Q: What surface of the target does this binder cover?

A: A mostly helical face, with adjoining loop residues, of a SiaC family regulatory phosphoprotein domain-containing protein from Chlorobiales. The 69-residue minibinder lays its third helix across it.

Q: Here is the target sequence: MNNLSVNPTKTTPQISFNADSGVLEVSGQSYPESAVEFYQPIMDWLNQFFSNSTKQVELNFKLNYFNTSSSKCILNILRLFEKAHAEGKPVKVNWYHHEADEQMQETGEEFAEHLTMPFKVISFK

And here is the starting binder: NEADKKEILELFKEAIRITKKYGDPEAEELEKMFENFKKYPYELTEYQLTRIRIKLLFAIYKYEELENQ

A model of the two together, with the target as the first chain:
């Protein structure tokens, strides 16, 4: 299965999904003109990955901003991971935020409140 | 903005409908949040609106499989 690599733009995050290691990263900022179009290949890749692999997968969010339409797409990614977790697949999510970014911290905590899969909110300096 | 306000109003209605239908005790909290949102929609930051949206969507999605039966 191929890796997914998407370079960041001013309005879209960097995507670095490594199928061999199971380390998946979304970083930067997200306010694309069409969040559905931007995130569709990401959803397609994840569906294929979970269909073909039982490897441990770690999803890392390192976002400093995302808009309303992106929040729906991010939620759908997390729901896909929660479903995989319910099926017994070894998943975890790390939600990173700068230590001064109280709003991003609270957003990660809100996601974590509704999920049963391993989900950590991690501050960095 | 007004588009985000309208979306959240519809999400509130759907989340309340579903949680009441399935007897979820969260329904009462959602109703209180809805009344406050209707009264003070412009006192919320973008992040507070995002957190409300997340909560409402999870409430709706909790019963998705049952709704499809």
């Amino acid at each position: 299965m191929n890796n997914l690599s998407v370079n960041p733009t001013k309005t879209t995050p960097q995507i670095s999904f490594n199928a061999d290691s199971g380390v998946l990263e979304v970083s930067g900022q997200s306010y694309p003109e069409s969040a559905v179009e931007f995130y569709q290949p990401i959803m397609d890749w994840l569906n294929q990955f979970f269909s073909n692999s039982t490897k441990q997968v770690e999803l890392n969010f390192k976002l400093n901003y995302f808009n309303t339409s992106s929040s729906k797409c991010i939620l759908n990614i997390l729901r896909l991971f929660e479903k995989a977790h319910a099926e017994g697949k070894p998943v975890k999510v790390n939600w990173y935020h700068h230590e001064a970014d109280e709003q991003m911290q609270e957003t990660g905590e809100e996601f974590a409140e509704h999920l049963t899969m391993p989900f950590k909110v991690i501050s960095f300096k | 903005n007004e588009a985000d306000k309208k979306e959240i109003l519809e999400l509130f209605k759907e989340a309340i409908r579903i949680t009441k239908k399935y007897g979820d005790p969260e329904a009462e909290e959602l109703e209180k949040m809805f009344e406050n949102f209707k009264k003070y929609p412009y006192e919320l930051t973008e992040y507070q609106l995002t957190r409300i949206r997340i909560k409402l969507l999870f409430a709706i999605y909790k019963y998705e499989e049952l709704e499809n039966q």

How should I read the comparisons?

A: The structures and the changes in binding are all computed, with no confirmation by measurement. Every mutation is in the binder, and each mutant is compared with its parent, the best design up to that point.

Q: True or false: L57E, in helix 3, would favor binding.

A: True, as predicted. The binder's Leu57 rests against target Leu75. Glutamate keeps that contact and adds a salt bridge and a backbone hydrogen bond with target Arg79, so pairing with that positive charge plausibly helps. L57E is carried forward.

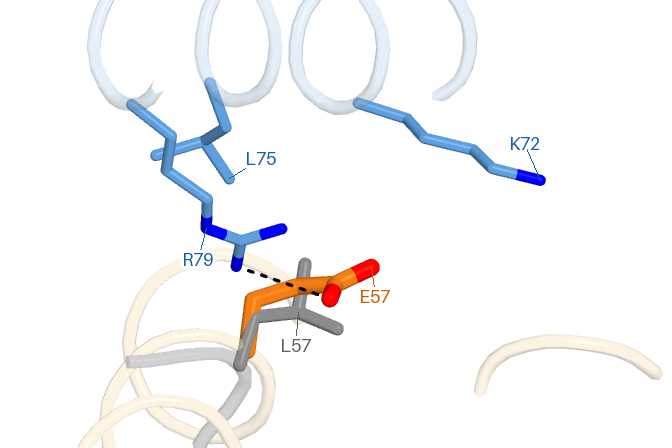
L57E, with the old side chain gray, the new one orange, and target Lys72, Leu75 and Arg79 blue. Throughout, dashed lines are the polar contacts of just the one model drawn; only those that persist from model to model count as bonds in the text.

Q: Is Y47A+Y61R, in the same helix, harmful or helpful?

A: Harmful, the predictions suggest. The binder's Tyr47 lies against target Gln103 and hydrogen-bonds to Glu106, whereas alanine only grazes Gln103. At binder position 61, arginine still touches target Arg79 but brings like charges together. Either change could be responsible.

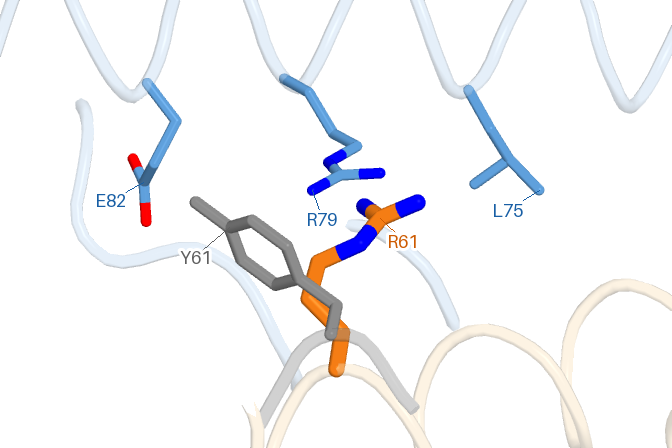
Y61R beside target Leu75, Arg79 and Glu82.

Q: Does the R51N mutant bind more tightly or more loosely than the parent?

A: More loosely, by prediction. The binder's Arg51, in helix 3, forms salt bridges with target Glu106 and Glu110. The shorter, neutral asparagine hydrogen-bonds to target Thr107 instead, probably a poor exchange on this acidic patch.

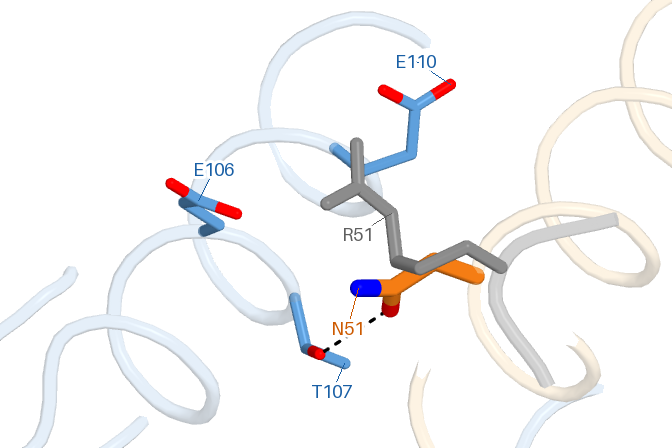
R51N with target Glu106, Thr107 and Glu110.

Q: If I skip E46K, do I miss a better binder?

A: No, predicted binding declines. The binder's Glu46, early in helix 3, sits against target Asn67 and Thr68 and hydrogen-bonds to the Thr68 backbone. Lysine lies against target Tyr65 instead, and binder Glu57 loses its salt bridge too. Lysine's side chain cannot accept a hydrogen bond, which may matter here.

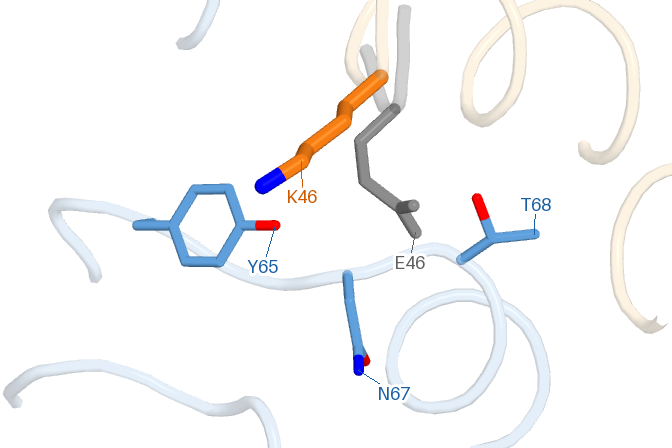
E46K near target Tyr65, Asn67 and Thr68.

Q: Say Y47W goes into the binder. Gain, loss, or no real change?

A: No real change in computed binding, so the parent stays. Tryptophan keeps tyrosine's contact with target Gln103 but lacks its hydrogen bond to Glu106, while binder Ile54 gains contact with target Ser71. That bond seems dispensable when a large ring remains.

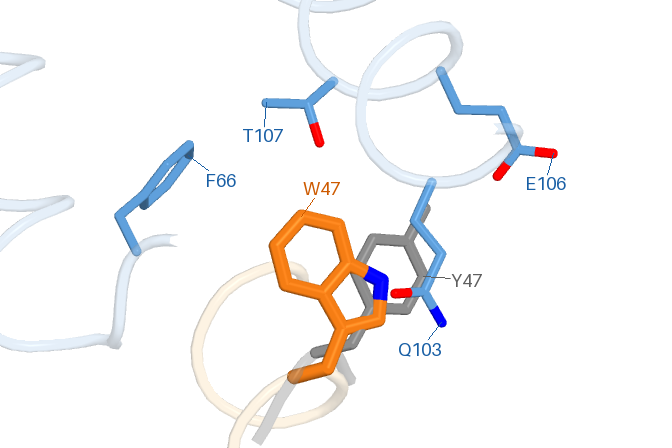
Y47W among target Phe66, Gln103, Glu106 and Thr107.

Q: True or false: R53F, also in helix 3, would favor binding.

A: False; predicted binding is about the same, and the parent stays. The binder's Arg53 hydrogen-bonds to target Thr68 but sits near the like charge of Lys72. Phenylalanine lies against target Thr68, Lys72 and Leu75. Added packing and relief from repulsion may offset the lost bonds.

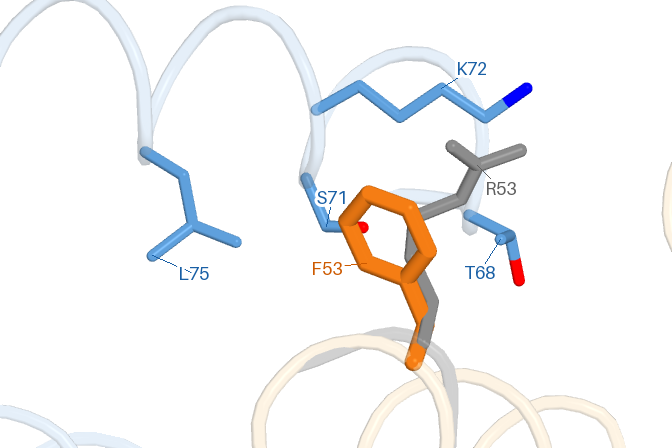
R53F with target Thr68, Ser71, Lys72 and Leu75.

Q: Does Y47E+R53Q help or harm?

A: It is predicted to harm. The binder's Glu47 still touches target Gln103, without tyrosine's bond to Glu106, and binder Gln53 touches target Thr68 without arginine's hydrogen bonds. Binder Thr50 also lets go of Thr68, and binder Arg51 loses its bridge to target Glu110. These losses may add up, but neither mutation can be singled out.

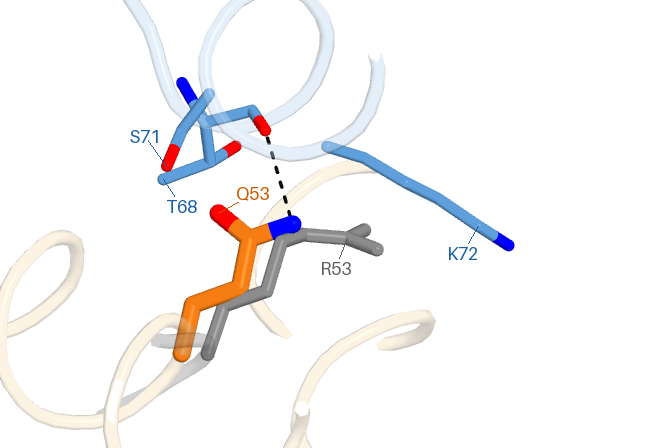
R53Q beside target Thr68, Ser71 and Lys72.

Q: Would T50K make binding tighter or looser?

A: Looser, as modelled. The binder's Thr50, in helix 3, nestles against target Phe66 and Thr68, hydrogen-bonding to the Thr68 backbone. Lysine bonds to the Phe66 backbone instead and touches target Ser71, while binder Glu46 loses its own bond to Thr68. The long side chain seems to unsettle this corner.

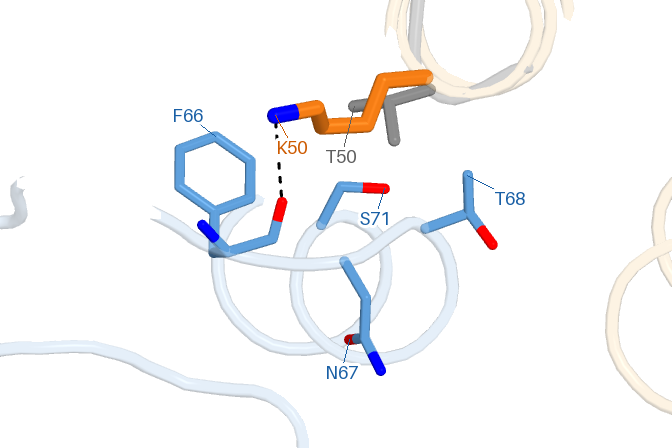
T50K among target Phe66, Asn67, Thr68 and Ser71.

Q: Would leaving out E46R+R53E mean missing a better binder?

A: No, binding is expected to fall. Binder position 46 trades target Asn67 and Thr68 for Tyr65, as it does with lysine. Binder Glu53 hydrogen-bonds to target Ser71 rather than Thr68, with no salt bridge to Lys72. The resemblance to E46K suggests that a long, positive residue suits position 46 poorly, though R53E may contribute.

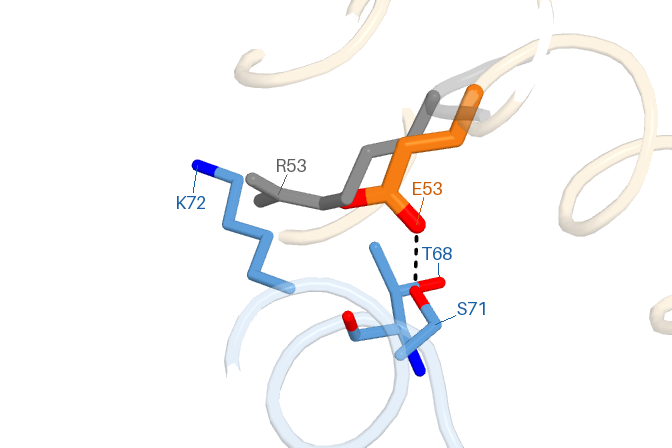
R53E with target Thr68, Ser71 and Lys72.

Q: Suppose the binder carries Y47S+I54K. Gain, loss, or no real change?

A: A large predicted loss. In the parent, Tyr47 meets target Gln103 and Glu106, while binder Ile54, midway along helix 3, presses against target Glu110 and Phe111. The mutant cannot be placed reliably on the target, so its contacts are unknown. Burying a charge beside Phe111 could be costly, as could losing the tyrosine ring.

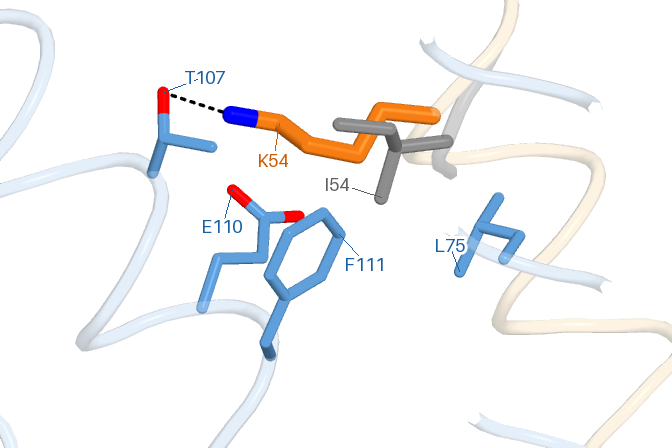
I54K with target Leu75, Thr107, Glu110 and Phe111.

Q: Is E46F+I54M helpful or harmful?

A: Very harmful, by prediction, and again no dependable bound arrangement emerges. Phenylalanine's side chain cannot reproduce glutamate's hydrogen bond to target Thr68, and flexible methionine may fit target Phe111 less well than branched isoleucine. Both explanations are conjecture.

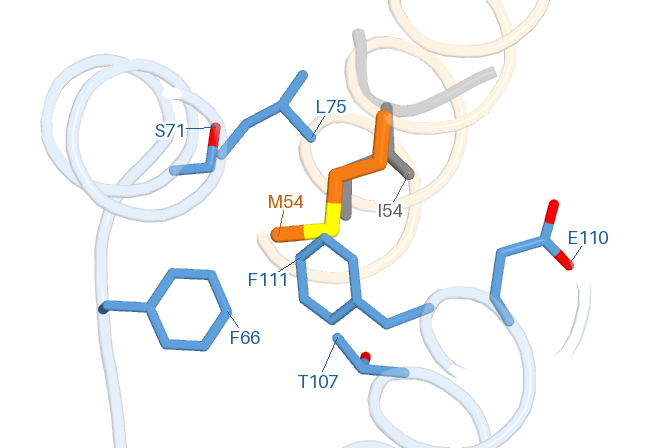
I54M with target residues including Leu75, Glu110 and Phe111.

Q: Does K5R+R53L bind more tightly or more loosely than the parent?

A: More tightly, in the predictions. Binder position 5, in helix 1, has no lasting contact with the target as either residue. Binder Leu53 gives up arginine's hydrogen bonds but still touches target Lys72, now without a like charge, and binder Glu46 and Thr50 gain hydrogen bonds to target Thr68. The contacts point toward R53L, though it is not isolated. Both mutations join L57E in the parent.

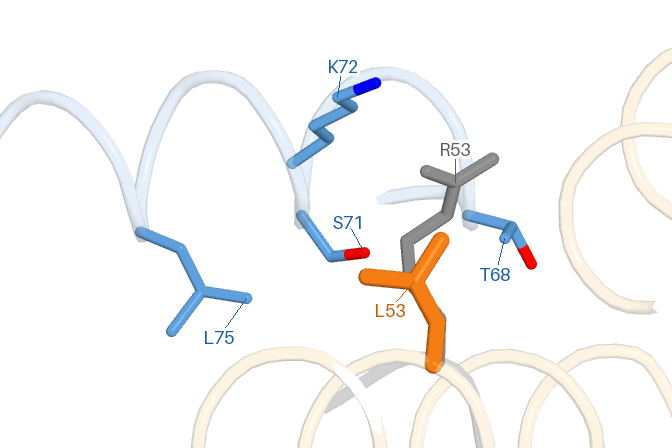
R53L beside target Thr68, Ser71, Lys72 and Leu75.

Q: If I drop T50S from consideration, do I miss a better binder?

A: Yes, it is predicted to bind better, and it joins the parent. The hydrogen bond from binder position 50 moves from target Thr68 to Ser71, and binder Arg51 gains packing against target Glu106. Serine keeps the hydroxyl without threonine's methyl group, which may ease the fit.

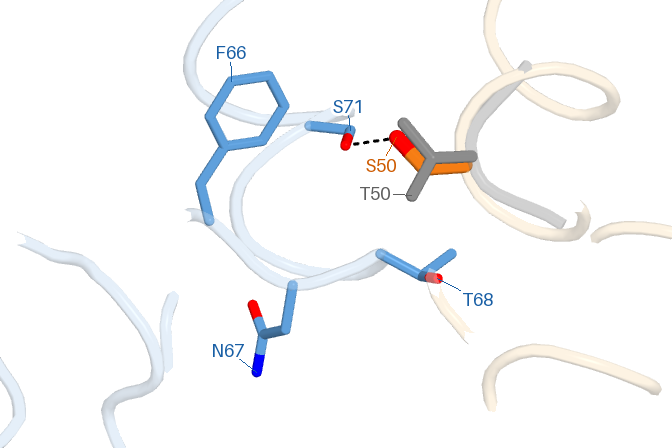
T50S near target Phe66, Asn67, Thr68 and Ser71.

Q: Say L49P is introduced. Does binding rise, fall or hold steady?

A: Computed binding falls steeply. The binder's Leu49 leans on target Thr68, which proline hardly reaches, and binder Glu46 loses its hydrogen bonds to that residue. Proline lacks a backbone amide hydrogen and probably distorts this part of helix 3.

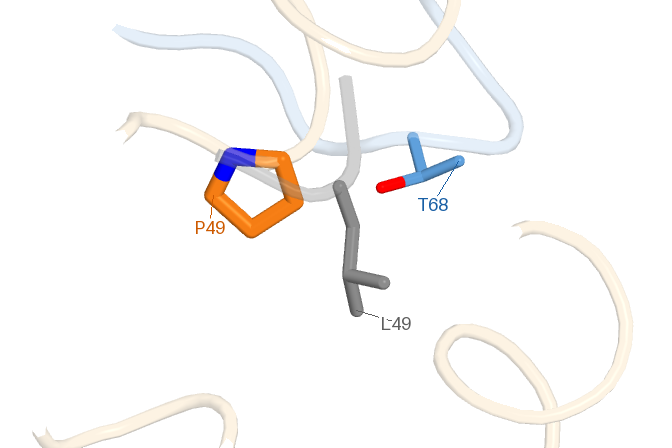
L49P beside target Thr68.

Q: True or false: L49H+K55N would favor binding.

A: False; it is predicted to disfavor binding strongly. Histidine at binder position 49 loses most of leucine's contact with target Thr68. Farther along helix 3, binder Lys55 only brushes target Glu110, and asparagine brushes Glu110 and His114. Losing leucine is a shared feature with L49P, but these modest contact changes do not explain so large a drop.

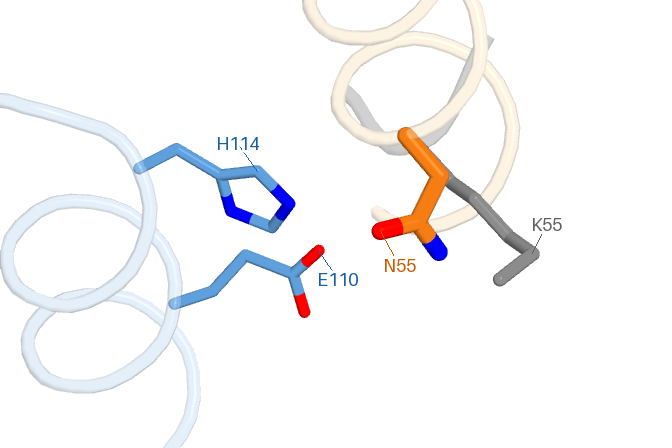
K55N with target Glu110 and His114.

Q: Is Y61I harmful or helpful?

A: Helpful, according to the predictions, and it is kept. Isoleucine rests against target Arg79 as tyrosine does, while binder Glu57 loses its salt bridge to that arginine. The contacts leave the gain unexplained.

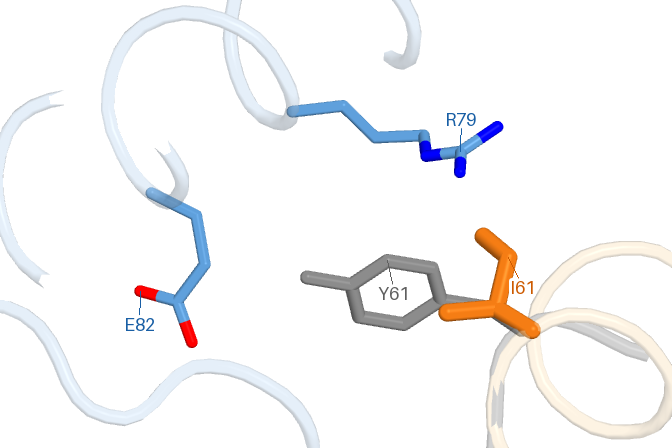
Y61I beside target Arg79 and Glu82.

Q: Which design comes out best overall?

A: The one carrying K5R+T50S+R53L+L57E+Y61I. It is predicted to bind far better than the starting binder, and its interface is modelled with confidence.

Its sequence is: NEADRKEILELFKEAIRITKKYGDPEAEELEKMFENFKKYPYELTEYQLSRILIKLEFAIIKYEELENQ

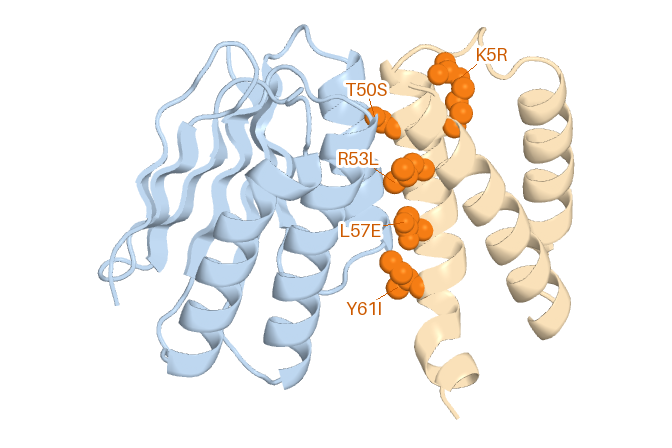
The whole final complex, with the target pale blue, the binder pale orange, and side chains that differ from the start as orange spheres.

Q: What does this target want from a binder?

A: The predictions favor a helix with a hydrophobic center and polar anchors around it. Binder Ile54 covers target Glu110 and Phe111, and binder Phe58 meets target Leu75, Phe111, His114 and Leu115. The case for these two rests mainly on contacts, since Phe58 is never varied and Ile54 never alone.

Around target Thr68, they favor binder Glu46 for hydrogen bonds, leucine at 49 for packing, and a small hydroxyl residue at 50, where serine bonds to the Thr68 backbone in the final complex. At binder position 47, tyrosine and tryptophan serve about equally.

The target's charges call for suitable neighbors. Its Glu106 and Glu110 pair with binder Arg51. Its Lys72 pairs with binder Glu7 and touches the uncharged binder Leu53, which is favored in combination with K5R. Its Arg79 meets binder Ile61 and Glu64, and glutamate is favored over leucine at binder position 57, although that salt bridge does not persist.

The predictions argue against positive residues at binder position 46, lysine at 50, proline at 49, and asparagine in place of Arg51. Less certainly, because the evidence comes from paired mutations, they also discourage replacing Ile54, losing the ring at 47, histidine at 49 and arginine at 61.